Engineer: The target is the tail assembly chaperone E/41/14-like protein from Hyphomicrobiales, and the sequence may be only one domain of it.
Target sequence: MLWKTQAHPLKHPITIGDKTYAAVMLREPDADALEAIDDLGMKEGERARIGQLKGLLCALADVPGEVIGKLHRDDFIALQEIAIPLLHPSEGSGAV
Starting binder sequence: SVDEIERRAERAYRRLAKRAGPSNPLVQRLKSFWEKAIKAARAAEAQGKEIILRIIMALMENFNAAILEELEEEEAEKKKQQ

Here is the predicted structure of the unmutated complex.
């Protein structure tokens, strides 16, 4: 079975050097991504800090972290919105 | 709990719908987000995925704040034009 992905066309494309990123694709987290996300230390009932949100997107995205760091606010928020269904548990393995 | 978060989201949605109209794009975007987020949160809770649940609930708080800020910016712009 294929891993779920969601592509987001950027409202505000990003140019770094001579390369332009017009979209960011997010993917279901594998175990390494889940570990990275867990290490961010997000807390229930609190807004996540900007660094935690960047870390979350970096763990799911197909682009370098410096692209995530240059996202326009609108695209940064949109990618968080897209991340929700990708975080949805697909299997019950590892539940304790 | 997810039930408590859902109740807060419903109250916030009702306030924004009355304030800006239920057809306002920001209000519709918030409604769509909450529906997806609550579904994901309930699935994570049912499966005991504590880390995933925590992340979803934190994202719900951030998104609600972001939409409210954008709506306030819209309202401030309309007020200046009057």
């Amino acid at each position: 079975m294929l891993w779920k992905t969601q592509a987001h066309p950027l409202k505000h494309p990003i140019t770094i050097g001579d390369k332009t990123y017009a979209a960011v694709m997010l993917r279901e987290p594998d175990a390494d991504a889940l570990e990275a996300i867990d290490d961010l230390g997000m807390k229930e009932g609190e807004r996540a800090r900007i660094g935690q949100l960047k870390g979350l997107l970096c763990a799911l995205a197909d682009v370098p972290g410096e692209v995530i760091g240059k996202l326009h606010r609108d695209d940064f928020i949109a990618l968080q919105e897209i991340a929700i269904p990708l975080l949805h548990p697909s299997e019950g393995s590892g539940a304790v | 709990s997810v039930d408590e978060i859902e109740r807060r989201a419903e109250r916030a949605y009702r306030r924004l719908a009355k304030r800006a109209g239920p057809s306002n794009p920001l209000v519709q975007r918030l409604k769509s987000f909450w529906e997806k987020a609550i579904k994901a949160a309930r699935a994570a809770e049912a499966q005991g995925k504590e880390i995933i649940l925590r992340i979803i609930m934190a994202l719900m708080e951030n998104f609600n704040a972001a939409i409210l800020e954008e709506l306030e910016e819209e309202e401030a712009e309309k007020k200046k034009q009057q």

Analyst: The structures here are computed, and so is every call on binding: each is a model's estimate of how good the interface looks, with no experiment behind it.

Engineer: The first mutant is A58G, in helix 3 of the binder. How does it fare against the starting design?

Analyst: It is predicted to bind worse, so the start remains the running best. Ala58 only grazes the target's Lys43, Glu46 and Ala48, and Gly58 still grazes the last two. The binder's Glu69 gains a salt bridge with the target's Arg47, but that doesn't rescue the score. Glycine makes a helix more flexible, which may be the cost here.

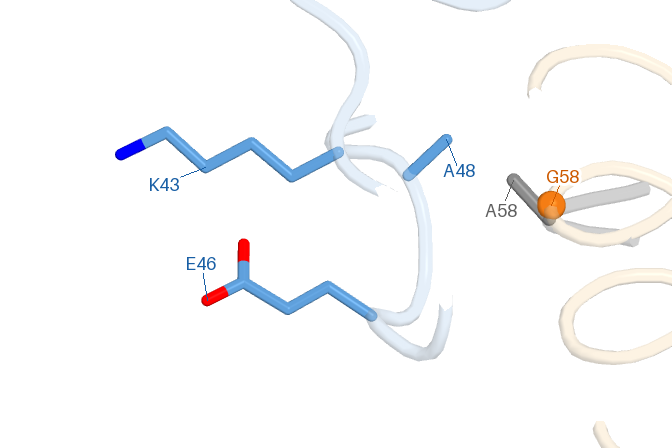
Close-up of A58G with the target's Lys43, Glu46 and Ala48; the old side chain is gray, the new one orange and the target's residues blue. Dashes in these pictures mark polar contacts in a single prediction; a bond that most other predictions lack is treated as absent in the text.

Engineer: Next is F63H, also in helix 3, again made on the starting design.

Analyst: It scores level with the running best, which stays as it is. Phe63 lies against the target's Ile77 and Glu81. His63 gives up Ile77 but stays against Glu81 and adds a hydrogen bond to it. The binder's Arg29 also forms a salt bridge with the target's Asp74. Histidine is smaller and more polar, yet still a flat ring, so the new polar contact may offset the lost greasy one.

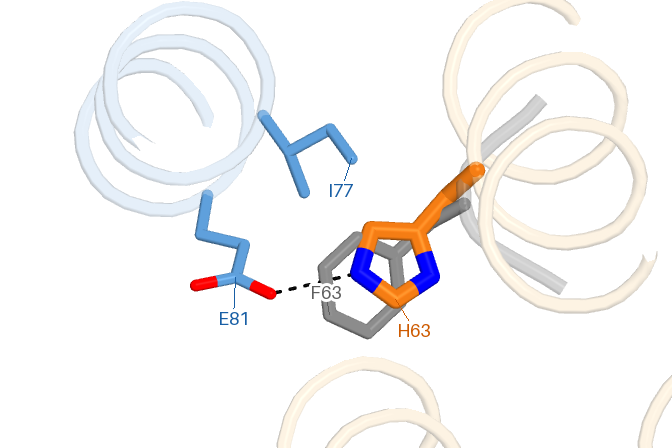
Close-up of F63H with the target's Ile77 and Glu81.

Engineer: What about R29K, in helix 2? The positive charge is kept.

Analyst: Even so, this mutant is predicted to bind worse, and the change is dropped. Arg29 makes a salt bridge with the target's Glu81, while the model can't place Lys29 reliably. Charge alone doesn't seem to be enough at this position, though the contacts don't show why lysine falls short.

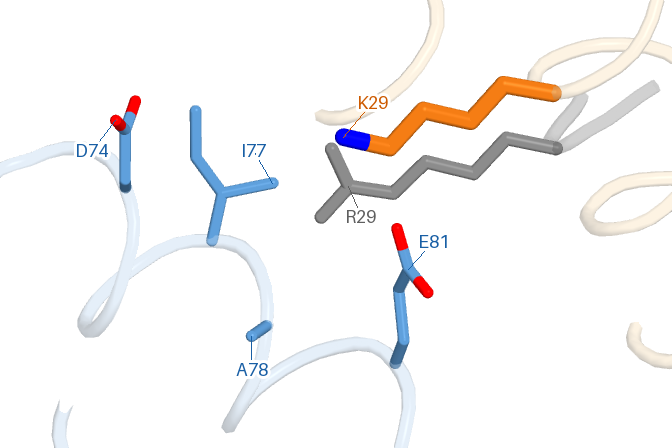
Close-up of R29K with the target's Asp74, Ile77, Ala78 and Glu81.

Engineer: Then R54M, in helix 3, which swaps a charged side chain for a greasy one of similar length.

Analyst: It scores below the running best, still the starting design. Arg54 lies along the target's Met42, Lys43 and Glu44, and Met54 keeps only Glu44. The binder's Ala66 also loses the target's Ile77. Two new salt bridges, Glu69 to the target's Arg47 and Glu70 to its Arg73, don't make up the difference. Methionine has no charge to offer the target's acidic Glu44, a likely part of the loss.

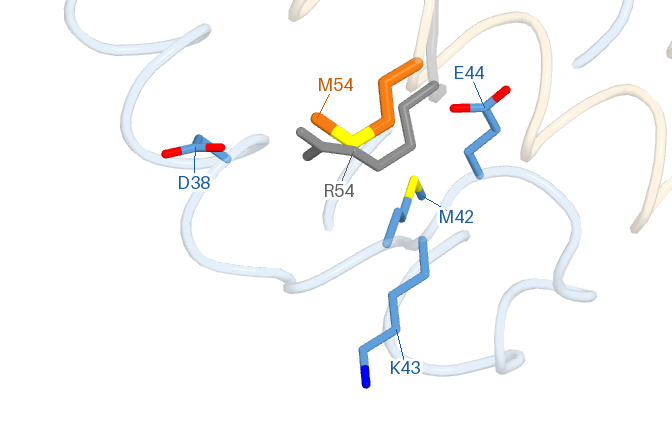
Close-up of R54M with the target's Asp38, Met42, Lys43 and Glu44.

Engineer: And K39R, in helix 2?

Analyst: No real difference in score, so the running best is unchanged. Lys39 only brushes the target's His88, and Arg39 has no steady contact with the target at all. A side chain that does so little can probably be swapped for a similar one at no cost.

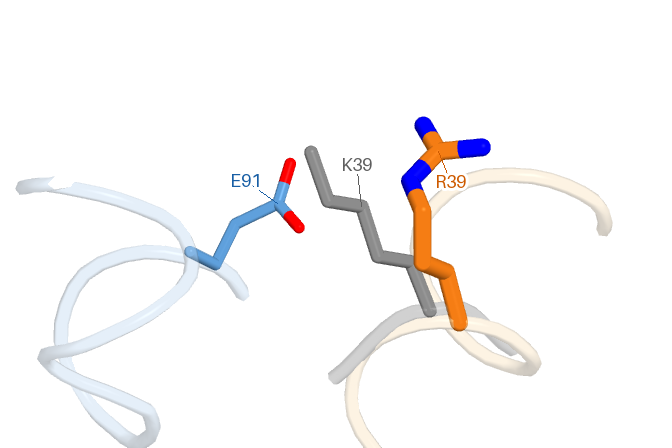
Close-up of K39R with the target's Glu91.

Engineer: Now A43S, one helical turn further along helix 2.

Analyst: This one also comes out about even, and the start is kept. Ala43 sits against the target's His88; Ser43 touches both His88 and Pro89, but only lightly. The two side chains are close in size, which may be why the small added polarity makes no difference.

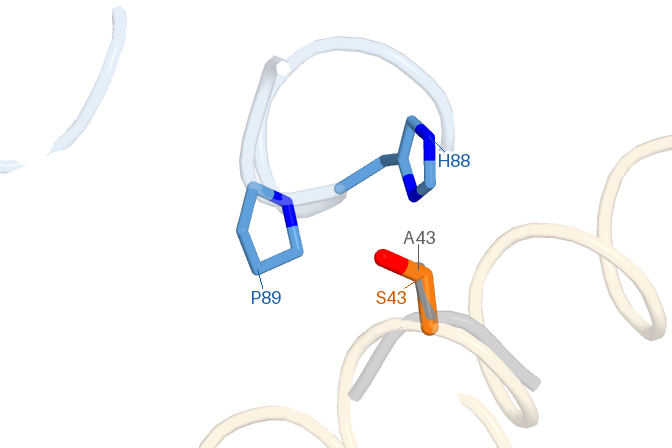
Close-up of A43S with the target's His88 and Pro89.

Engineer: Back to position 63, with F63L on the starting design.

Analyst: It is predicted to bind worse, and Phe63 stays. Leu63 keeps the target's Ile77 and Glu81 and even adds Gln80, so the loss isn't one of contact count. Nearby, the binder's Asn62 lets go of the target's Ala48, including a hydrogen bond to its backbone, and bonds to Gln80 instead. Leucine is greasy but has no ring, and histidine, which has one, held level here. That hints that a flat ring suits this spot.

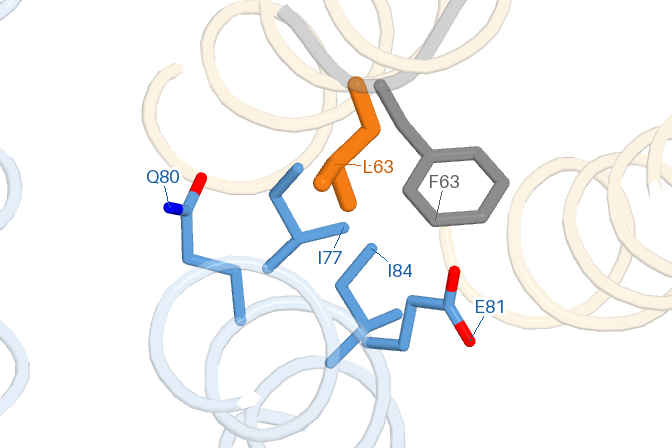
Close-up of F63L with the target's Ile77, Gln80, Glu81 and Ile84.

Engineer: Position 54 again, this time R54K.

Analyst: It ranks alongside the running best, which doesn't change. Lys54 keeps all three of arginine's neighbors on the target, Met42, Lys43 and Glu44, and forms a salt bridge with the target's Asp38. Set beside the weaker methionine mutant, this suggests that a positive charge is what matters near these acidic residues.

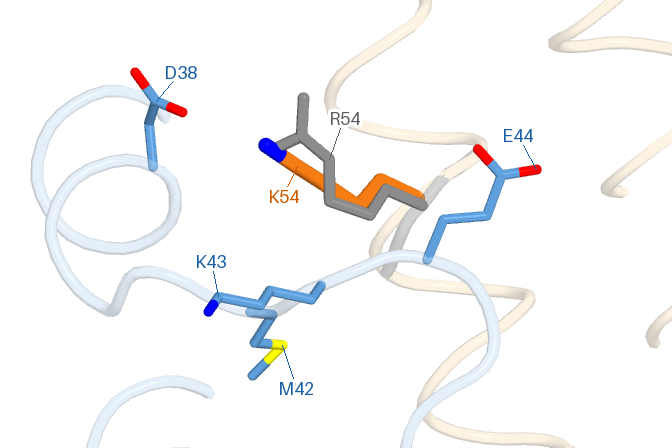
Close-up of R54K with the target's Asp38, Met42, Lys43 and Glu44.

Engineer: Then what does the opposite charge do, in R54E?

Analyst: It lowers the score, and the starting design holds its place. The model finds no dependable position for Glu54. A negative side chain would be expected to repel the target's Asp38 and Glu44, which fits the results for lysine and methionine.

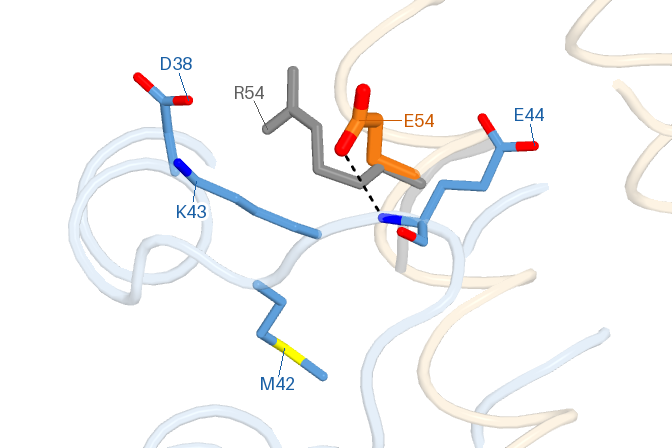
Close-up of R54E with the target's Asp38, Met42, Lys43 and Glu44.

Engineer: The next mutant carries two changes, R29I in helix 2 and M57Q in helix 3.

Analyst: The pair is predicted to bind far worse, and neither change is kept. In the running best, Arg29 has its salt bridge with the target's Glu81 and Met57 rests on the target's Glu44. Neither replacement is placed with confidence. Isoleucine can't form a salt bridge, which probably hurts, but the two changes were made together, so the drop can't be divided between them.

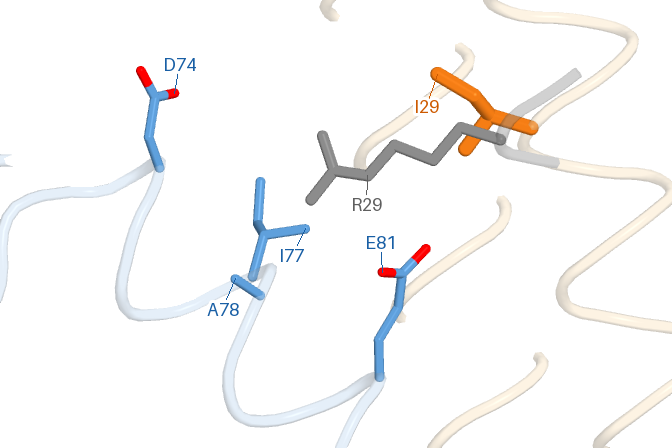
Close-up of R29I with the target's Asp74, Ile77, Ala78 and Glu81.

Engineer: F33R, one turn along helix 2 from Arg29?

Analyst: This mutant scores below the running best, so Phe33 remains. Phe33 covers the target's Glu81 and Ile84, whereas Arg33 has no trustworthy position. Glu81 might welcome a positive charge, but Ile84 is greasy and would favor a greasy partner, which may be what counts.

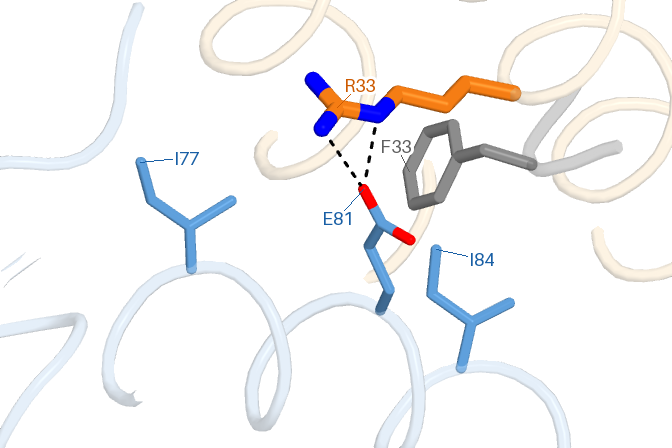
Close-up of F33R with the target's Ile77, Glu81 and Ile84.

Engineer: A65L, in helix 3, makes a small side chain larger.

Analyst: It is predicted to bind worse, and the change isn't carried forward. Ala65 sits against the target's Arg47, and the model is unsure where Leu65 goes. Leucine is bulkier and may not fit well beside Arg47, though an uncertain position is thin evidence.

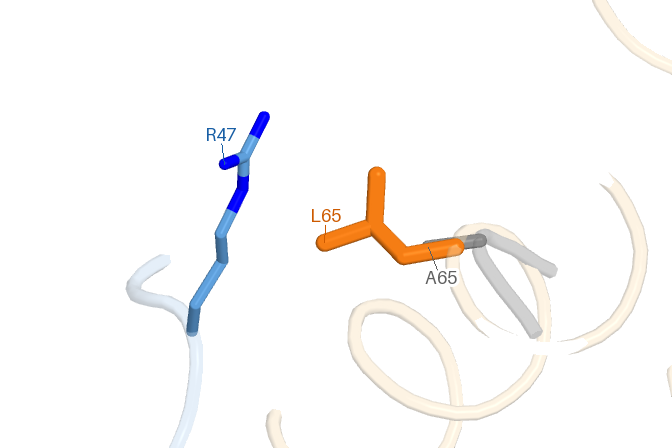
Close-up of A65L with the target's Arg47.

Engineer: One more at position 63: F63K, still on the starting design.

Analyst: Worse again by the predictions, so Phe63 is retained. Lys63 has no reliable position, even with the target's Glu81 close by to attract its charge. Like leucine, lysine lacks a ring, and the target's Ile77 offers it nothing polar.

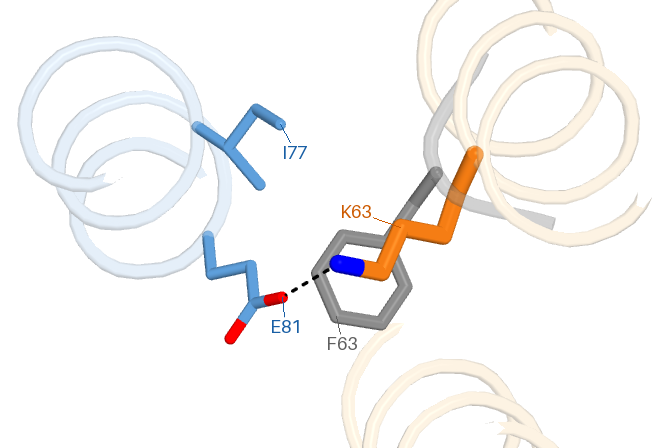
Close-up of F63K with the target's Ile77 and Glu81.

Engineer: I55A, in helix 3, goes from a large greasy side chain to a small one.

Analyst: It scores above the starting design and becomes the running best. Ile55 fills space against the target's Ile37, Met42 and Leu56; Ala55 merely skims those three and Leu87. Around it, the binder's Ile51 now reaches Ile37, Ala37 reaches the target's Ile84, and the backbone of Ser1 hydrogen-bonds to the target's Glu44. Arg54, however, loses its neighbors. A smaller side chain may relieve crowding, but the contacts don't settle the matter.

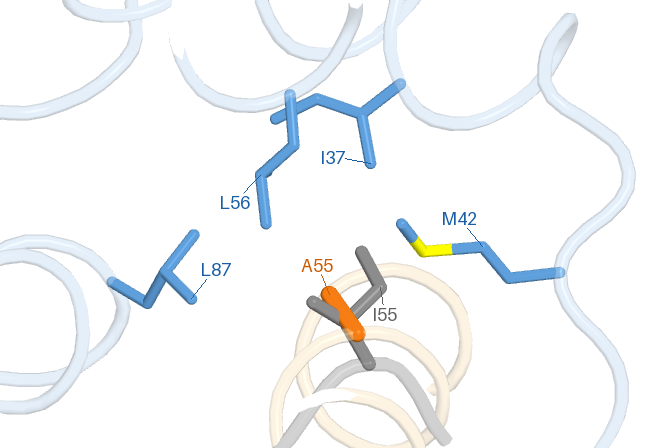
Close-up of I55A with the target's Ile37, Met42, Leu56 and Leu87.

Engineer: With I55A in place, two changes come together: K39M in helix 2 and I52Y in helix 3.

Analyst: The pair is predicted to bind better, and both changes join the running best. Met39 does as little as Lys39 did, with only a light touch on the target's His88. Ile52 lies on the target's Leu34 and Leu87; Tyr52 keeps both and extends to Pro29 and Pro89. The binder's Ala43 and Ala44 also settle against Pro89. The large aromatic ring is the likelier source of the gain, but neither change was tried alone.

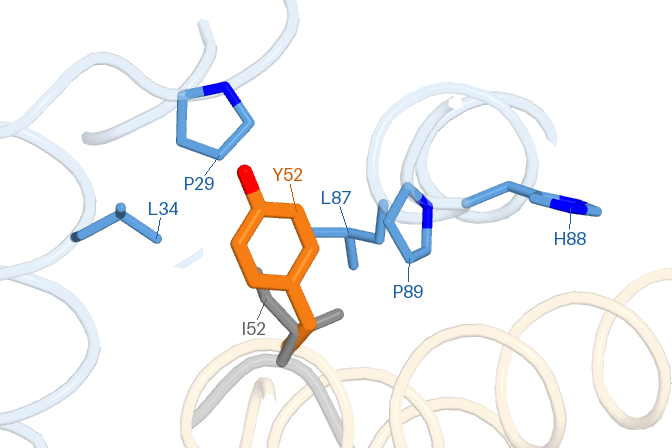
Close-up of I52Y with the target's Pro29, Leu34, Leu87, His88 and Pro89.

Engineer: Position 39 once more, now M39L.

Analyst: The score hardly moves, so Met39 stays in the running best. Both side chains just graze the target's His88. They are similar in size and equally greasy, so little difference would be expected.

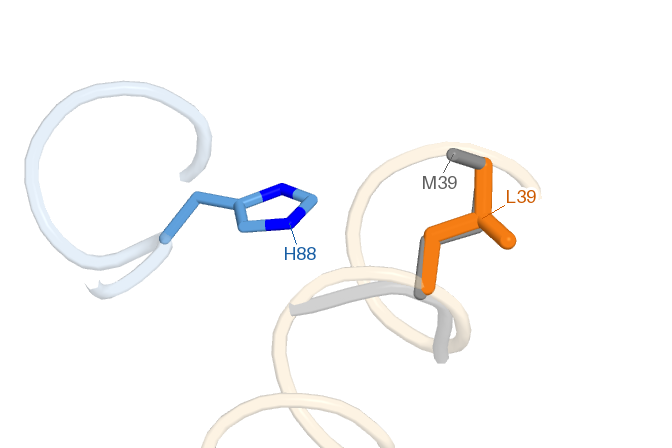
Close-up of M39L with the target's His88.

Engineer: E70L, in helix 3, replaces an acidic side chain with a greasy one.

Analyst: It is predicted to bind better, and the running best now includes it. Glu70 sits near the target's Asp74, negative beside negative. Leu70 ends that clash of charges and lightly touches the target's Arg73 and Ile77. Losing the repulsion is the likely reason for the gain.

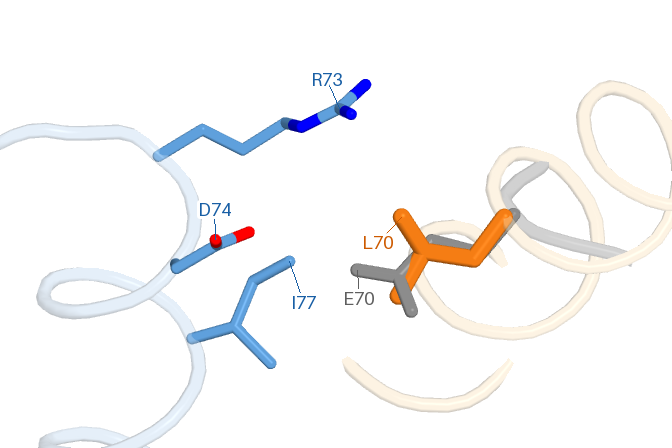
Close-up of E70L with the target's Arg73, Asp74 and Ile77.

Engineer: Another double mutant: Q47E in helix 2, together with F63H.

Analyst: It scores below the running best, and both changes are left out. Gln47 rests against the target's Pro89, and Glu47 has a weaker hold there. His63 again trades Ile77 for a hydrogen bond to the target's Glu81. F63H made no difference on the starting design, which casts some suspicion on Q47E, but the background has changed since then and the pair was not separated.

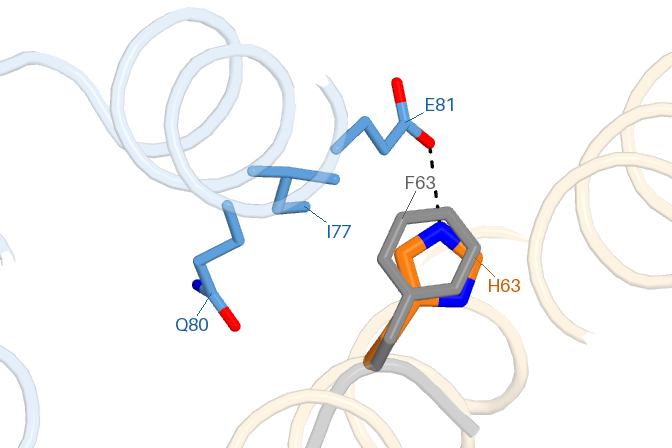
Close-up of F63H with the target's Ile77, Gln80 and Glu81.

Engineer: And A44L, in helix 2?

Analyst: This is predicted to bind far worse, so Ala44 stays. Ala44 sits on the target's Pro89; Leu44 leaves it and only skims Leu87. The binder's Lys49 and Tyr52 lose Pro89 as well, and a few new contacts elsewhere don't compensate. Leucine is probably too bulky for this spot.

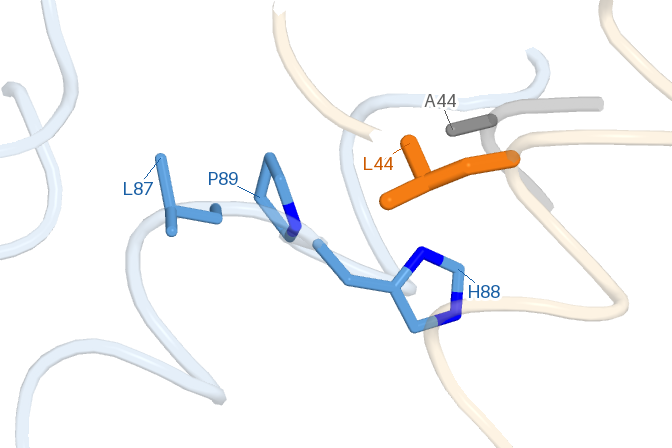
Close-up of A44L with the target's Leu87, His88 and Pro89.

Engineer: Which design comes out on top overall?

Analyst: The one carrying I55A, K39M, I52Y and E70L, which is predicted to bind far better than the start.
Final binder sequence: SVDEIERRAERAYRRLAKRAGPSNPLVQRLKSFWEKAIMAARAAEAQGKEIYLRAIMALMENFNAAILELLEEEEAEKKKQQ

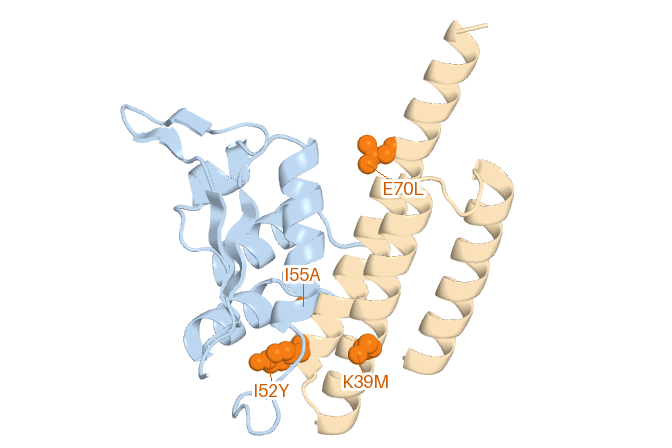
The whole final complex, with the target pale blue, the binder pale orange and the side chains that differ from the start shown as orange spheres.

Engineer: So what does this target want from a binder?

Analyst: The predictions favor two binder helices, 2 and 3, with greasy side chains at the center and well-placed charges around them. In helix 2, they favor arginine at 29, facing the target's Glu81, and phenylalanine at 33, against Ile84. Position 44 should stay small so that the binder can close around Pro89. Position 43 accepts alanine or serine, and 39 is tolerant.

In helix 3, a broad aromatic at 52 looks useful among Leu34, Leu87 and the prolines, though tyrosine was only tried alongside K39M. Position 54 wants a positive charge near Asp38 and Glu44, and either arginine or lysine serves. Alanine is favored over isoleucine at 55, and it also does best at 58 and 65 among the few options tried. Position 63 favors a ring: phenylalanine is the safe choice, while histidine held level alone but came out worse when paired with Q47E.

What to avoid is acid facing acid, as at 54 or at 70 beside Asp74, and extra bulk at 44 or 65. Positions 47 and 57 remain open, since each was changed only together with another residue.